# Side-chain changes in a minibinder against RsmD

The starting design is a 70-residue minibinder set against RsmD, a 16S rRNA (guanine(966)-N(2))-methyltransferase from Bacteroidota. Every structure here is modeled, and every verdict on binding is predicted from the modeled interface rather than measured.

Target sequence: MRVIGGQLRGRRFTPPKSFSGRPTTDFARESLFNILHHQMDMEGLKVLDLFGGTGSVTYEFASRGAASVLSVEKDRKASRFIKQTISDFQIEDIADVIAADVFGLMGNNIGSYDIIFADPPFEHPQIANLPNLLLQQSWLAPGGMIIVEHPPQLDFSKVPHFDRTRKYGQVCFSFFKP

Starting design: MSFFDLILNGDYTAEEYEENLDMMGGKIADKLYLSGIINEEEFEKFQEAADKFFEKNREKVIEWIKKKLQ

In silico complex, binder last:
């Protein structure tokens, strides 16, 4: 896997093969960040990366000029990998990771973010509710955006503040702008 | 914009393009949208046609990609 754009462009990271679940591909991540680059200036933004996985989205936001990126990843092997990669890329002043269950953080104040990105496991029993749950948190800054990665079988067009969906094979990104 | 610019749109290997060919329709639709060639209303129709093209022509497109990246 590699960072697609920004100051870390071309830097590589190799998750342990013991990682379970579906990693966001370099191909899908490029598509997401092309949309974001068109819609906004990512310079100076505060980003919350929920279900961090390999950290690929965290590194990409950091590379493209985010002021801060917090990754939340429940799996301790994954969160340790993210922490090590942040160190290897020398981005500790921008990015960090916490080992926590995203749903366990709900109802708590964990900060205010311009972008909330969430990539839950596609089989997660709460994935269909996740956009509504995130809209209920105090985590989104005024003018902020929520982005959820999900399978094409889920349709969020009736969720409040839904903006659009973009589909790339078996991966969709849905955008919410309160 | 050339045919190559629409398909060979990053620093990917032939294997990476092959593994992600089902995403190509969406990526081409993005490029056309971001460059102003298609609008938001045209996006879904264009992507649907592009996805069908890559599905029907998968092997021919992959063969062409492999030759170009040799």
């Amino acid at each position: 896997m590699r960072v697609i754009g920004g100051q870390l462009r071309g830097r590589r990271f190799t998750p342990p093969k013991s990682f379970s679940g579906r990693p966001t591909t370099d191909f899908a991540r490029e598509s997401l960040f092309n949309i974001l680059h068109h819609q906004m200036d990512m310079e100076g933004l505060k980003v919350l990366d929920l279900f961090g996985g390999t950290g690929s989205v965290t590194y990409e936001f950091a590379s493209r000029g985010a002021a801060s990126v917090l990754s939340v990843e429940k799996d301790r092997k994954a969160s340790r990998f993210i922490k090590q990669t942040i160190s290897d890329f020398q981005i500790e002043d921008i990015a960090d990771v916490i080992a926590a269950d995203v749903f366990g953080l709900m109802g708590n104040n964990i900060g205010s973010y311009d972008i909330i990105f969430a990539d839950p496991p596609f089989e997660h029993p709460q994935i269909a509710n996740l956009p509504n749950l995130l809209l209920q948190q105090s985590w989104l800054a005024p003018g902020g955006m929520i982005i959820v990665e999900h399978p094409p079988q889920l349709d969020f067009s009736k969720v409040p503040h839904f903006d659009r969906t973009r589909k790339y094979g078996q991966v969709c990104f849905s955008f919410f702008k309160p | 914009m050339s045919f190559f610019d629409l398909i060979l749109n990053g620093d990917y290997t032939a294997e990476e393009y092959e593994e992600n060919l089902d995403m190509m329709g969406g990526k081409i639709a993005d490029k056309l949208y971001l460059s102003g060639i298609i609008n938001e209303e045209e996006f879904e129709k264009f992507q649907e046609a592009a996805d069908k093209f890559f599905e029907k022509n998968r092997e021919k497109v992959i063969e062409w990609i492999k030759k170009k990246l040799q």

The binder meets the target with a loop and its second and third helices. From the loop, Asp11 reaches target Arg2 and Arg9, and Tyr12 lies against target Phe27. The second helix surrounds that same ring with Tyr17, Asn20, Met23, Met24 and Lys27, and also touches target Tyr168, Gly169 and His38. The third helix brings Glu40, Phe43 and Gln47 to a target strand carrying Arg164, Arg166 and Lys167.

Each variant makes one change to the parent sequence, meaning the best binder so far, and is compared with it.

## 1. Leucine in place of Lys27

Binder Lys27 rests on target Phe27, forms a salt bridge with target Glu30, and hydrogen-bonds to the target's Ser31 and Phe27 backbone. Flag on leucine here: possible no-op for predicted affinity. The starting design remains the parent sequence.

Leu27 lies against target Glu30 and Ser31. The binder's Leu8 and Asn9 gain contacts, while its Asp11 loses a salt bridge and its Tyr12 a hydrogen bond. The gains may roughly offset the losses.

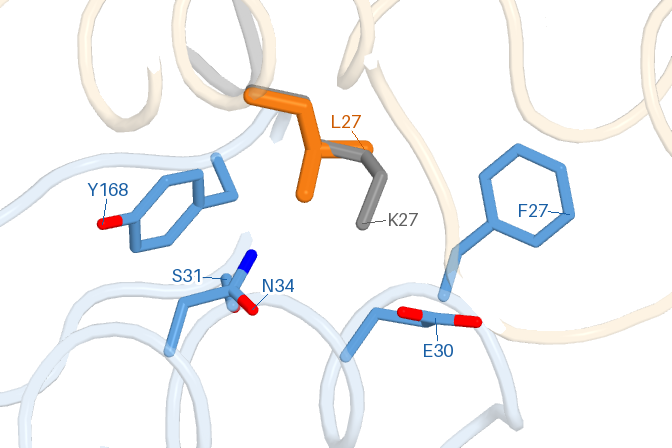
Leucine in place of Lys27 near target Phe27, Glu30 and Ser31, with the old side chain gray, the new one orange and target residues blue. Each close-up shows one of several predicted models, with close polar atoms joined by dashes; a bond that most other predictions lack is treated as absent in the text.

## 2. Leucine in place of Tyr33

Binder Tyr33, on the second helix, only grazes target Arg164 and Arg166. The leucine change seems to do nothing for predicted binding, and it is not kept.

Leu33 touches target His38 instead, and binder Lys27 loses its hydrogen bonds to the target. The tyrosine probably contributes little that a smaller side chain cannot make up.

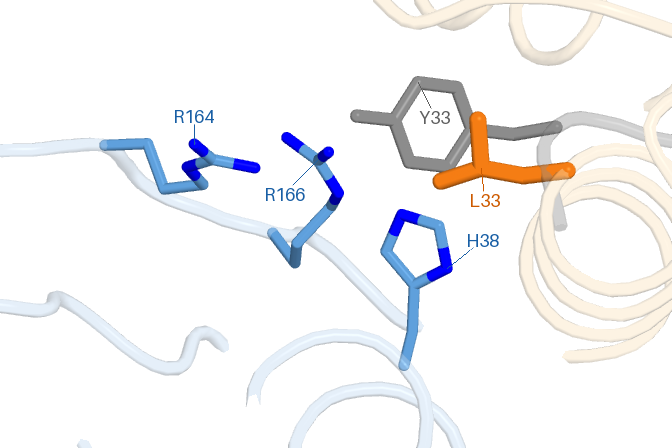
Leucine in place of Tyr33, with target His38, Arg164 and Arg166.

## 3. Tyrosine in place of Met23

Binder Met23 extends from the second helix to nestle among target Phe27, Ala28 and Tyr168. Predicted affinity after the change to tyrosine stands far below that of the parent sequence. Methionine stays.

The variant cannot be placed reliably on the target, so there are no new contacts to read. One possibility is that a rigid ring cannot follow a space that flexible methionine bends to fill.

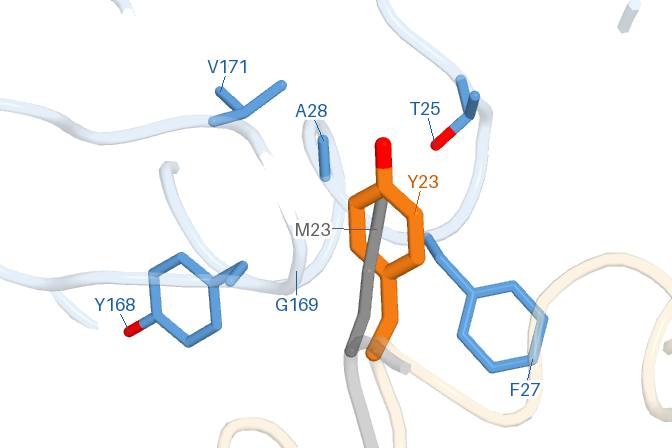
Tyrosine in place of Met23, with target Phe27, Ala28 and Tyr168.

## 4. Tyrosine in place of Glu40

Binder Glu40, on the third helix, forms salt bridges with target Arg164 and Arg166. The binder bearing tyrosine here is predicted to underperform the parent sequence by a wide margin, and is set aside.

Tyr40 finds no lasting contact with the target. Binder Gln47 gains a hydrogen bond to target Arg166, while binder Tyr12 and Lys27 lose hydrogen bonds. The likely cost is the removal of a negative charge that complements the arginines.

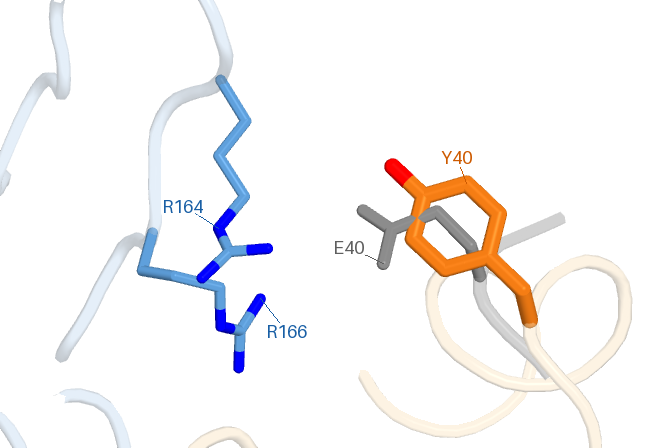
Tyrosine in place of Glu40, with target Arg164 and Arg166.

## 5. Phenylalanine in place of Tyr33

This change removes the hydroxyl from binder Tyr33, which sits just within reach of target Arg164 and Arg166. Flag on phenylalanine here: possible no-op for computed affinity. The parent sequence stands.

Phe33 brushes the same arginines, and binder Glu40 loses its salt bridge to target Arg164. In this setting, neither the hydroxyl nor that particular bridge appears essential.

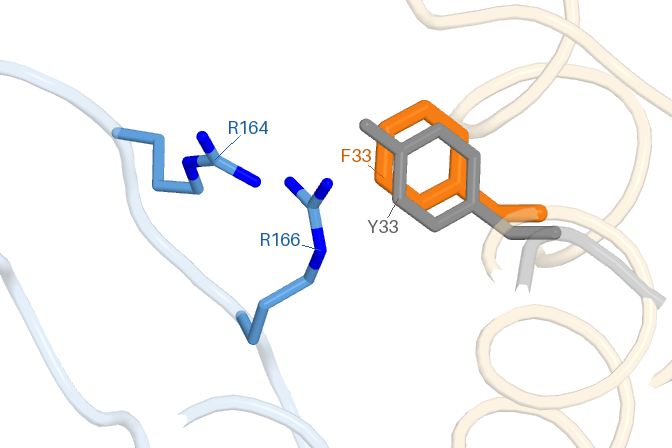
Phenylalanine in place of Tyr33, with target Arg164 and Arg166.

## 6. Histidine in place of Phe43

Binder Phe43, on the third helix, leans against target Arg166. The histidine change seems to help predicted binding, and His43 enters the parent sequence.

His43 still lies against the arginine and now hydrogen-bonds to it as well. Neutral histidine offers a flat ring with a nitrogen that can accept a hydrogen bond, which plausibly suits this polar partner better than a plain hydrocarbon ring does.

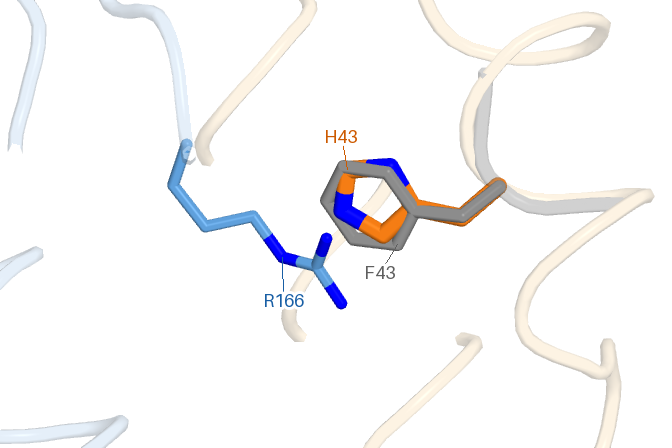
Histidine in place of Phe43, with target Arg166.

## 7. Phenylalanine in place of Tyr12

In the binder's loop, Tyr12 touches target Arg2, Asp26, Phe27 and Glu30, and hydrogen-bonds to that glutamate. Modeled affinity after the change to phenylalanine stands about level with that of the parent sequence. Tyrosine stays.

Phe12 keeps the same neighbors and adds target Ile4. The hydrogen bond disappears, as does the one from binder Asn20 to target Thr25. The ring probably does most of the work here, with the added contact perhaps covering the losses.

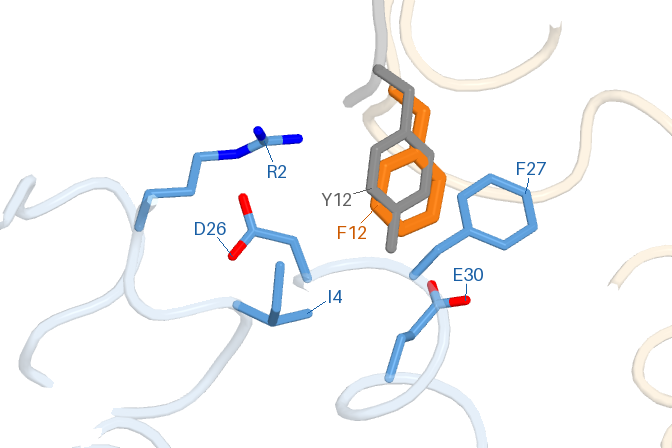
Phenylalanine in place of Tyr12, with target Arg2, Ile4, Asp26, Phe27 and Glu30.

## 8. Phenylalanine in place of Lys27

In the current parent sequence, Lys27 lies along target Phe27 and pairs with target Glu30. The binder bearing phenylalanine here is predicted to underperform the parent sequence, so lysine remains.

The new ring touches only target Glu30, to which binder Asn9 gains a hydrogen bond. Leucine also gives up the salt bridge, without a net penalty, so that loss alone is an unlikely explanation. A bulky, rigid ring may fit poorly beside the carboxylate.

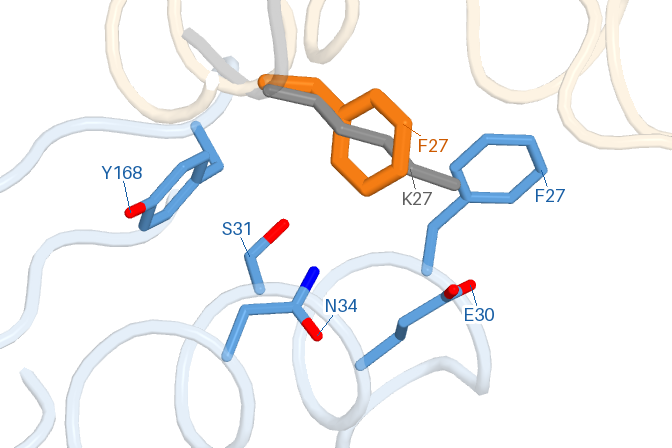
Phenylalanine in place of binder Lys27, with target Phe27, Glu30 and Ser31.

## 9. Tryptophan in place of Met23

Binder Met23 fills the space bounded by target Phe27, Ala28 and Tyr168. Flag on tryptophan here: possible affinity loss, predicted to be large. The change is dropped.

Trp23 keeps those neighbors and also reaches target Val171 and Phe173, so the contacts do not explain the loss. Taken with the tyrosine variant, the result suggests that this site suits a slim, flexible side chain better than a large aromatic one.

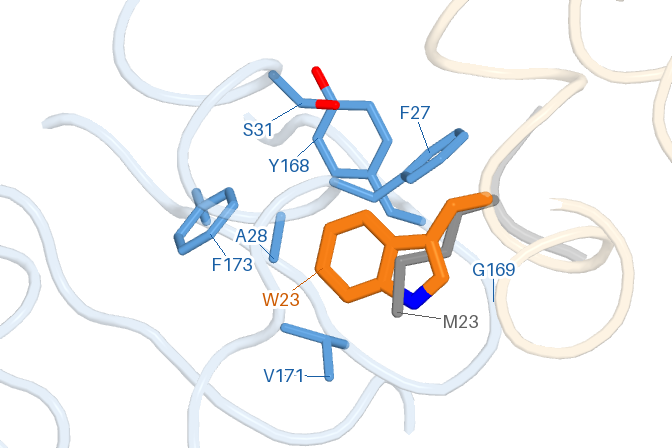
Tryptophan in place of Met23, with target Phe27, Ala28, Tyr168, Val171 and Phe173.

## 10. Glutamine in place of Glu40

Binder Glu40 pairs with target Arg164 and Arg166, and glutamine is its neutral counterpart of similar shape. The change seems to hurt predicted binding, and glutamate stays.

Gln40 hydrogen-bonds to target Arg166 but cannot form salt bridges. Binder Tyr33 also loses a hydrogen bond to target Arg164 that it makes in the current parent sequence. Both variants at position 40 point to the value of the charge, and glutamine's remaining bond may explain why it costs less than tyrosine.

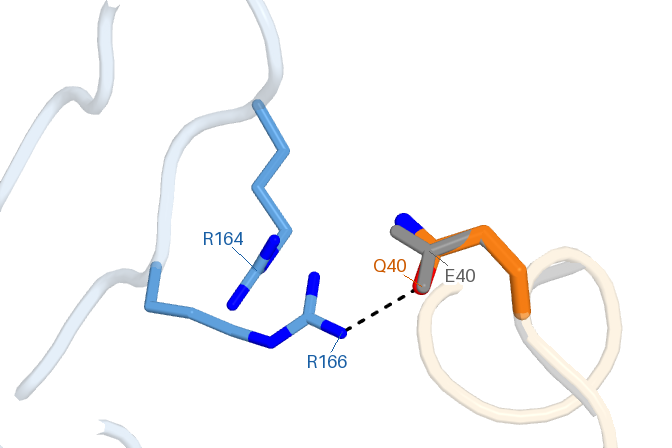
Glutamine in place of Glu40, with target Arg164 and Arg166.

## 11. Leucine in place of Asn20

Binder Asn20, on the second helix, hydrogen-bonds to target Thr25 and touches target Phe27. Computed affinity after the change to leucine stands far below that of the parent sequence. Asparagine is retained.

Leu20 still touches the ring but cannot make the hydrogen bond, and the binder shifts. Its Phe3 and Leu6 meet target Phe27, while its Asp11 and Tyr12 let go of target Arg2, and Asp11 of target Arg9 too. Variant 7 loses the bond to target Thr25 harmlessly, so the wider displacement is the likelier cause.

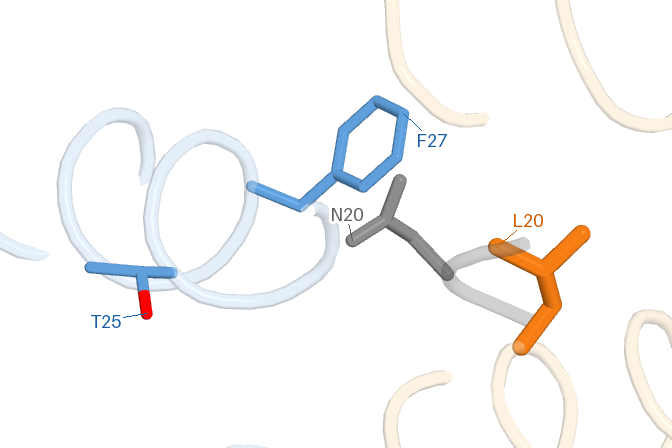
Leucine in place of Asn20, with target Thr25 and Phe27.

## 12. Tryptophan in place of Glu16

Early in the second helix, binder Glu16 forms a salt bridge with target Arg2 while sitting near the like charge of target Asp26. The binder bearing tryptophan here is predicted to fall far short of the parent sequence, and is not kept.

Trp16 settles against target Phe27. Its salt bridge is gone, binder Asp11 loses its links to target Arg2 and Arg9, and binder Tyr12 leaves target Arg2. The glutamate may hold that arginine where the loop can use it, a benefit that would outweigh any repulsion.

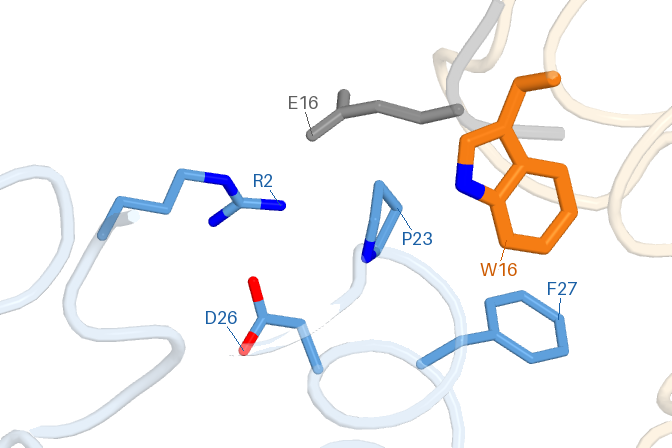
Tryptophan in place of Glu16, with target Arg2, Pro23, Asp26 and Phe27.

## 13. Phenylalanine in place of Leu34

Late in the second helix, binder Leu34 touches only target His38 in the current parent sequence. Flag on phenylalanine here: possible gain in predicted affinity. Phe34 joins His43 in the parent sequence.

The ring spreads across target Asn34, Ile35 and His38. This stretch of target helix appears to have room for a broader side chain, and covering more of it, including the nonpolar isoleucine, probably accounts for the gain.

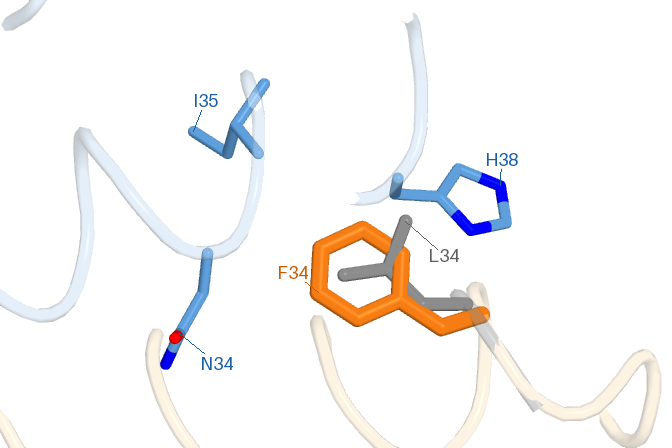
Phenylalanine in place of binder Leu34, with target Asn34, Ile35 and His38.

## 14. Alanine in place of Glu55

Binder Glu55, on the third helix, makes no consistent contact with the target. The alanine change seems to do nothing for modeled binding, and it is not carried forward.

Ala55 is likewise out of contact. Alanine is well suited to helices, and losing a charge away from the interface probably matters little.

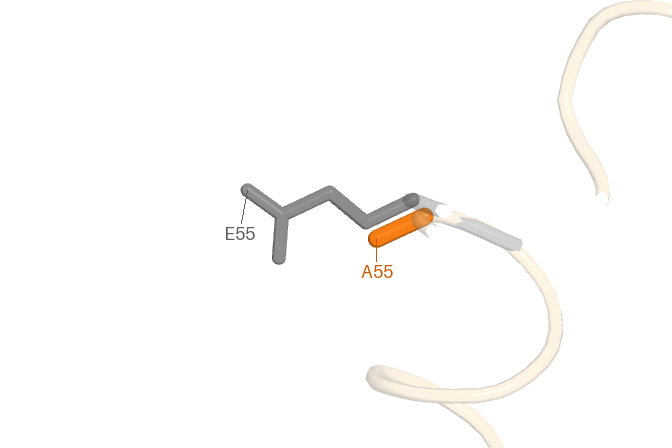
Alanine in place of Glu55, with no target residue near enough to draw.

## 15. Leucine in place of Asn20, alongside Phe34

With Phe34 now in the parent sequence, binder Asn20 still hydrogen-bonds to target Thr25 and rests on target Phe27. Predicted affinity after the change to leucine stands far below that of the parent sequence. Asparagine again stays.

Leu20 keeps only the ring contact, and the binder moves much as in variant 11, its loop releasing target Arg2 and Arg9. Binder Phe3 and Leu6 reach target Phe27, and binder Glu19 pairs with target Arg22, but these gains apparently cannot replace the loop's hold.

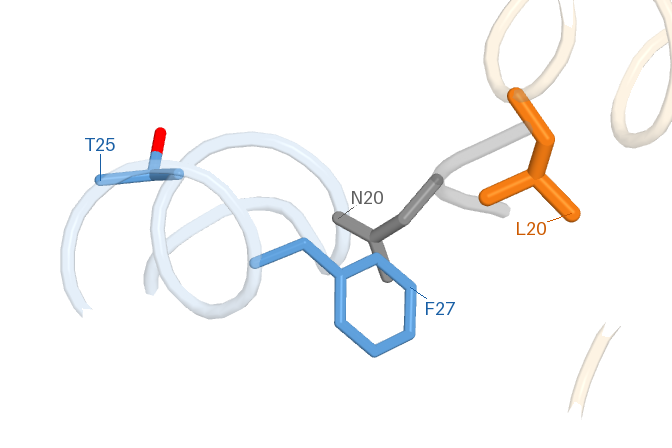
Leucine in place of Asn20, with target Thr25 and Phe27.

## 16. Aspartate in place of Glu48

Binder Glu48 lies on the third helix without a regular partner on the target. The binder bearing aspartate here is predicted to perform like the parent sequence, which stands.

Asp48 finds no partner either. Shortening the side chain while keeping its charge presumably leaves the interface undisturbed.

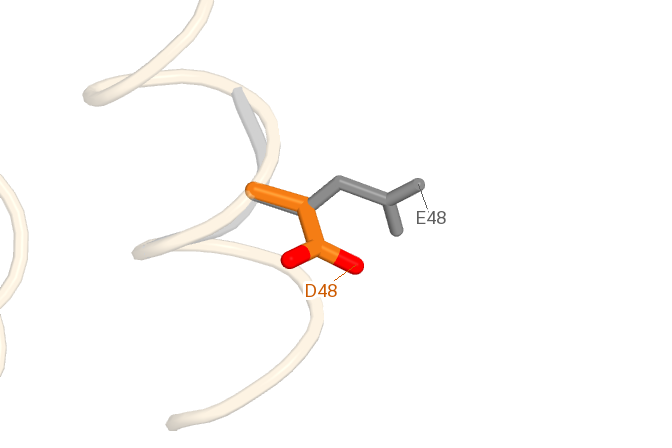
Aspartate in place of Glu48, with no target residue close enough to show.

## 17. Asparagine in place of Ser35

Binder Ser35 follows Phe34 on the second helix but has no persistent contact with the target. Flag on asparagine here: possible no-op for predicted affinity. Serine stays.

Asn35 does not engage the target either. Successive helix residues point about 100 degrees apart, which may be why this position matters less than its neighbor.

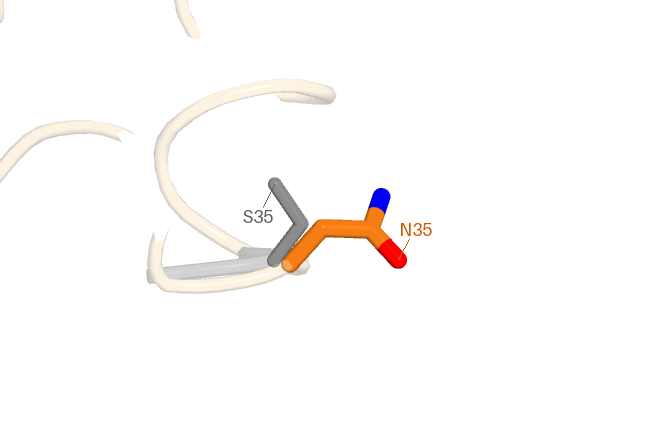
Asparagine in place of Ser35, with no target residue near enough to appear.

## The resulting design and what the predictions favor

The best design overall is variant 13, with histidine in place of Phe43 and phenylalanine in place of Leu34. Its predicted binding is far better than that of the starting design, and its interface is modeled with confidence.

Final design: MSFFDLILNGDYTAEEYEENLDMMGGKIADKLYFSGIINEEEHEKFQEAADKFFEKNREKVIEWIKKKLQ

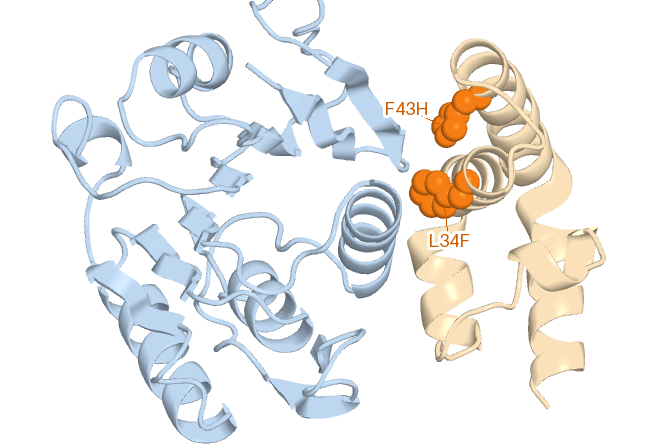
The whole final complex, with the target pale blue, the binder pale orange and the side chains that differ from the start as orange spheres.

At the center of the interface, the predictions favor surrounding target Phe27 with the binder's Tyr12, Tyr17, Asn20, Met23, Met24 and Lys27. Flexible methionine suits binder position 23, and small, polar asparagine suits position 20. Position 12 accepts tyrosine or phenylalanine, and position 27 accepts lysine or leucine.

Around that center, they favor acidic side chains facing the target's arginines: binder Asp11 and Glu16 for target Arg9 and Arg2, and binder Glu40 for target Arg164 and Arg166. They also favor a hydrogen-bonding ring at binder position 43, beside target Arg166, and a broad aromatic ring at binder position 34, over target Ile35 and His38. Binder positions 33, 35, 48 and 55 tolerate the changes tried but gain nothing from them.

The predictions argue against large aromatics at binder positions 16, 23 and 27, leucine at position 20, and removing the charge at position 40. Added bulk is favored where it extends an existing contact along the target helix, and disfavored where it comes at the cost of the loop's hold on target Arg2.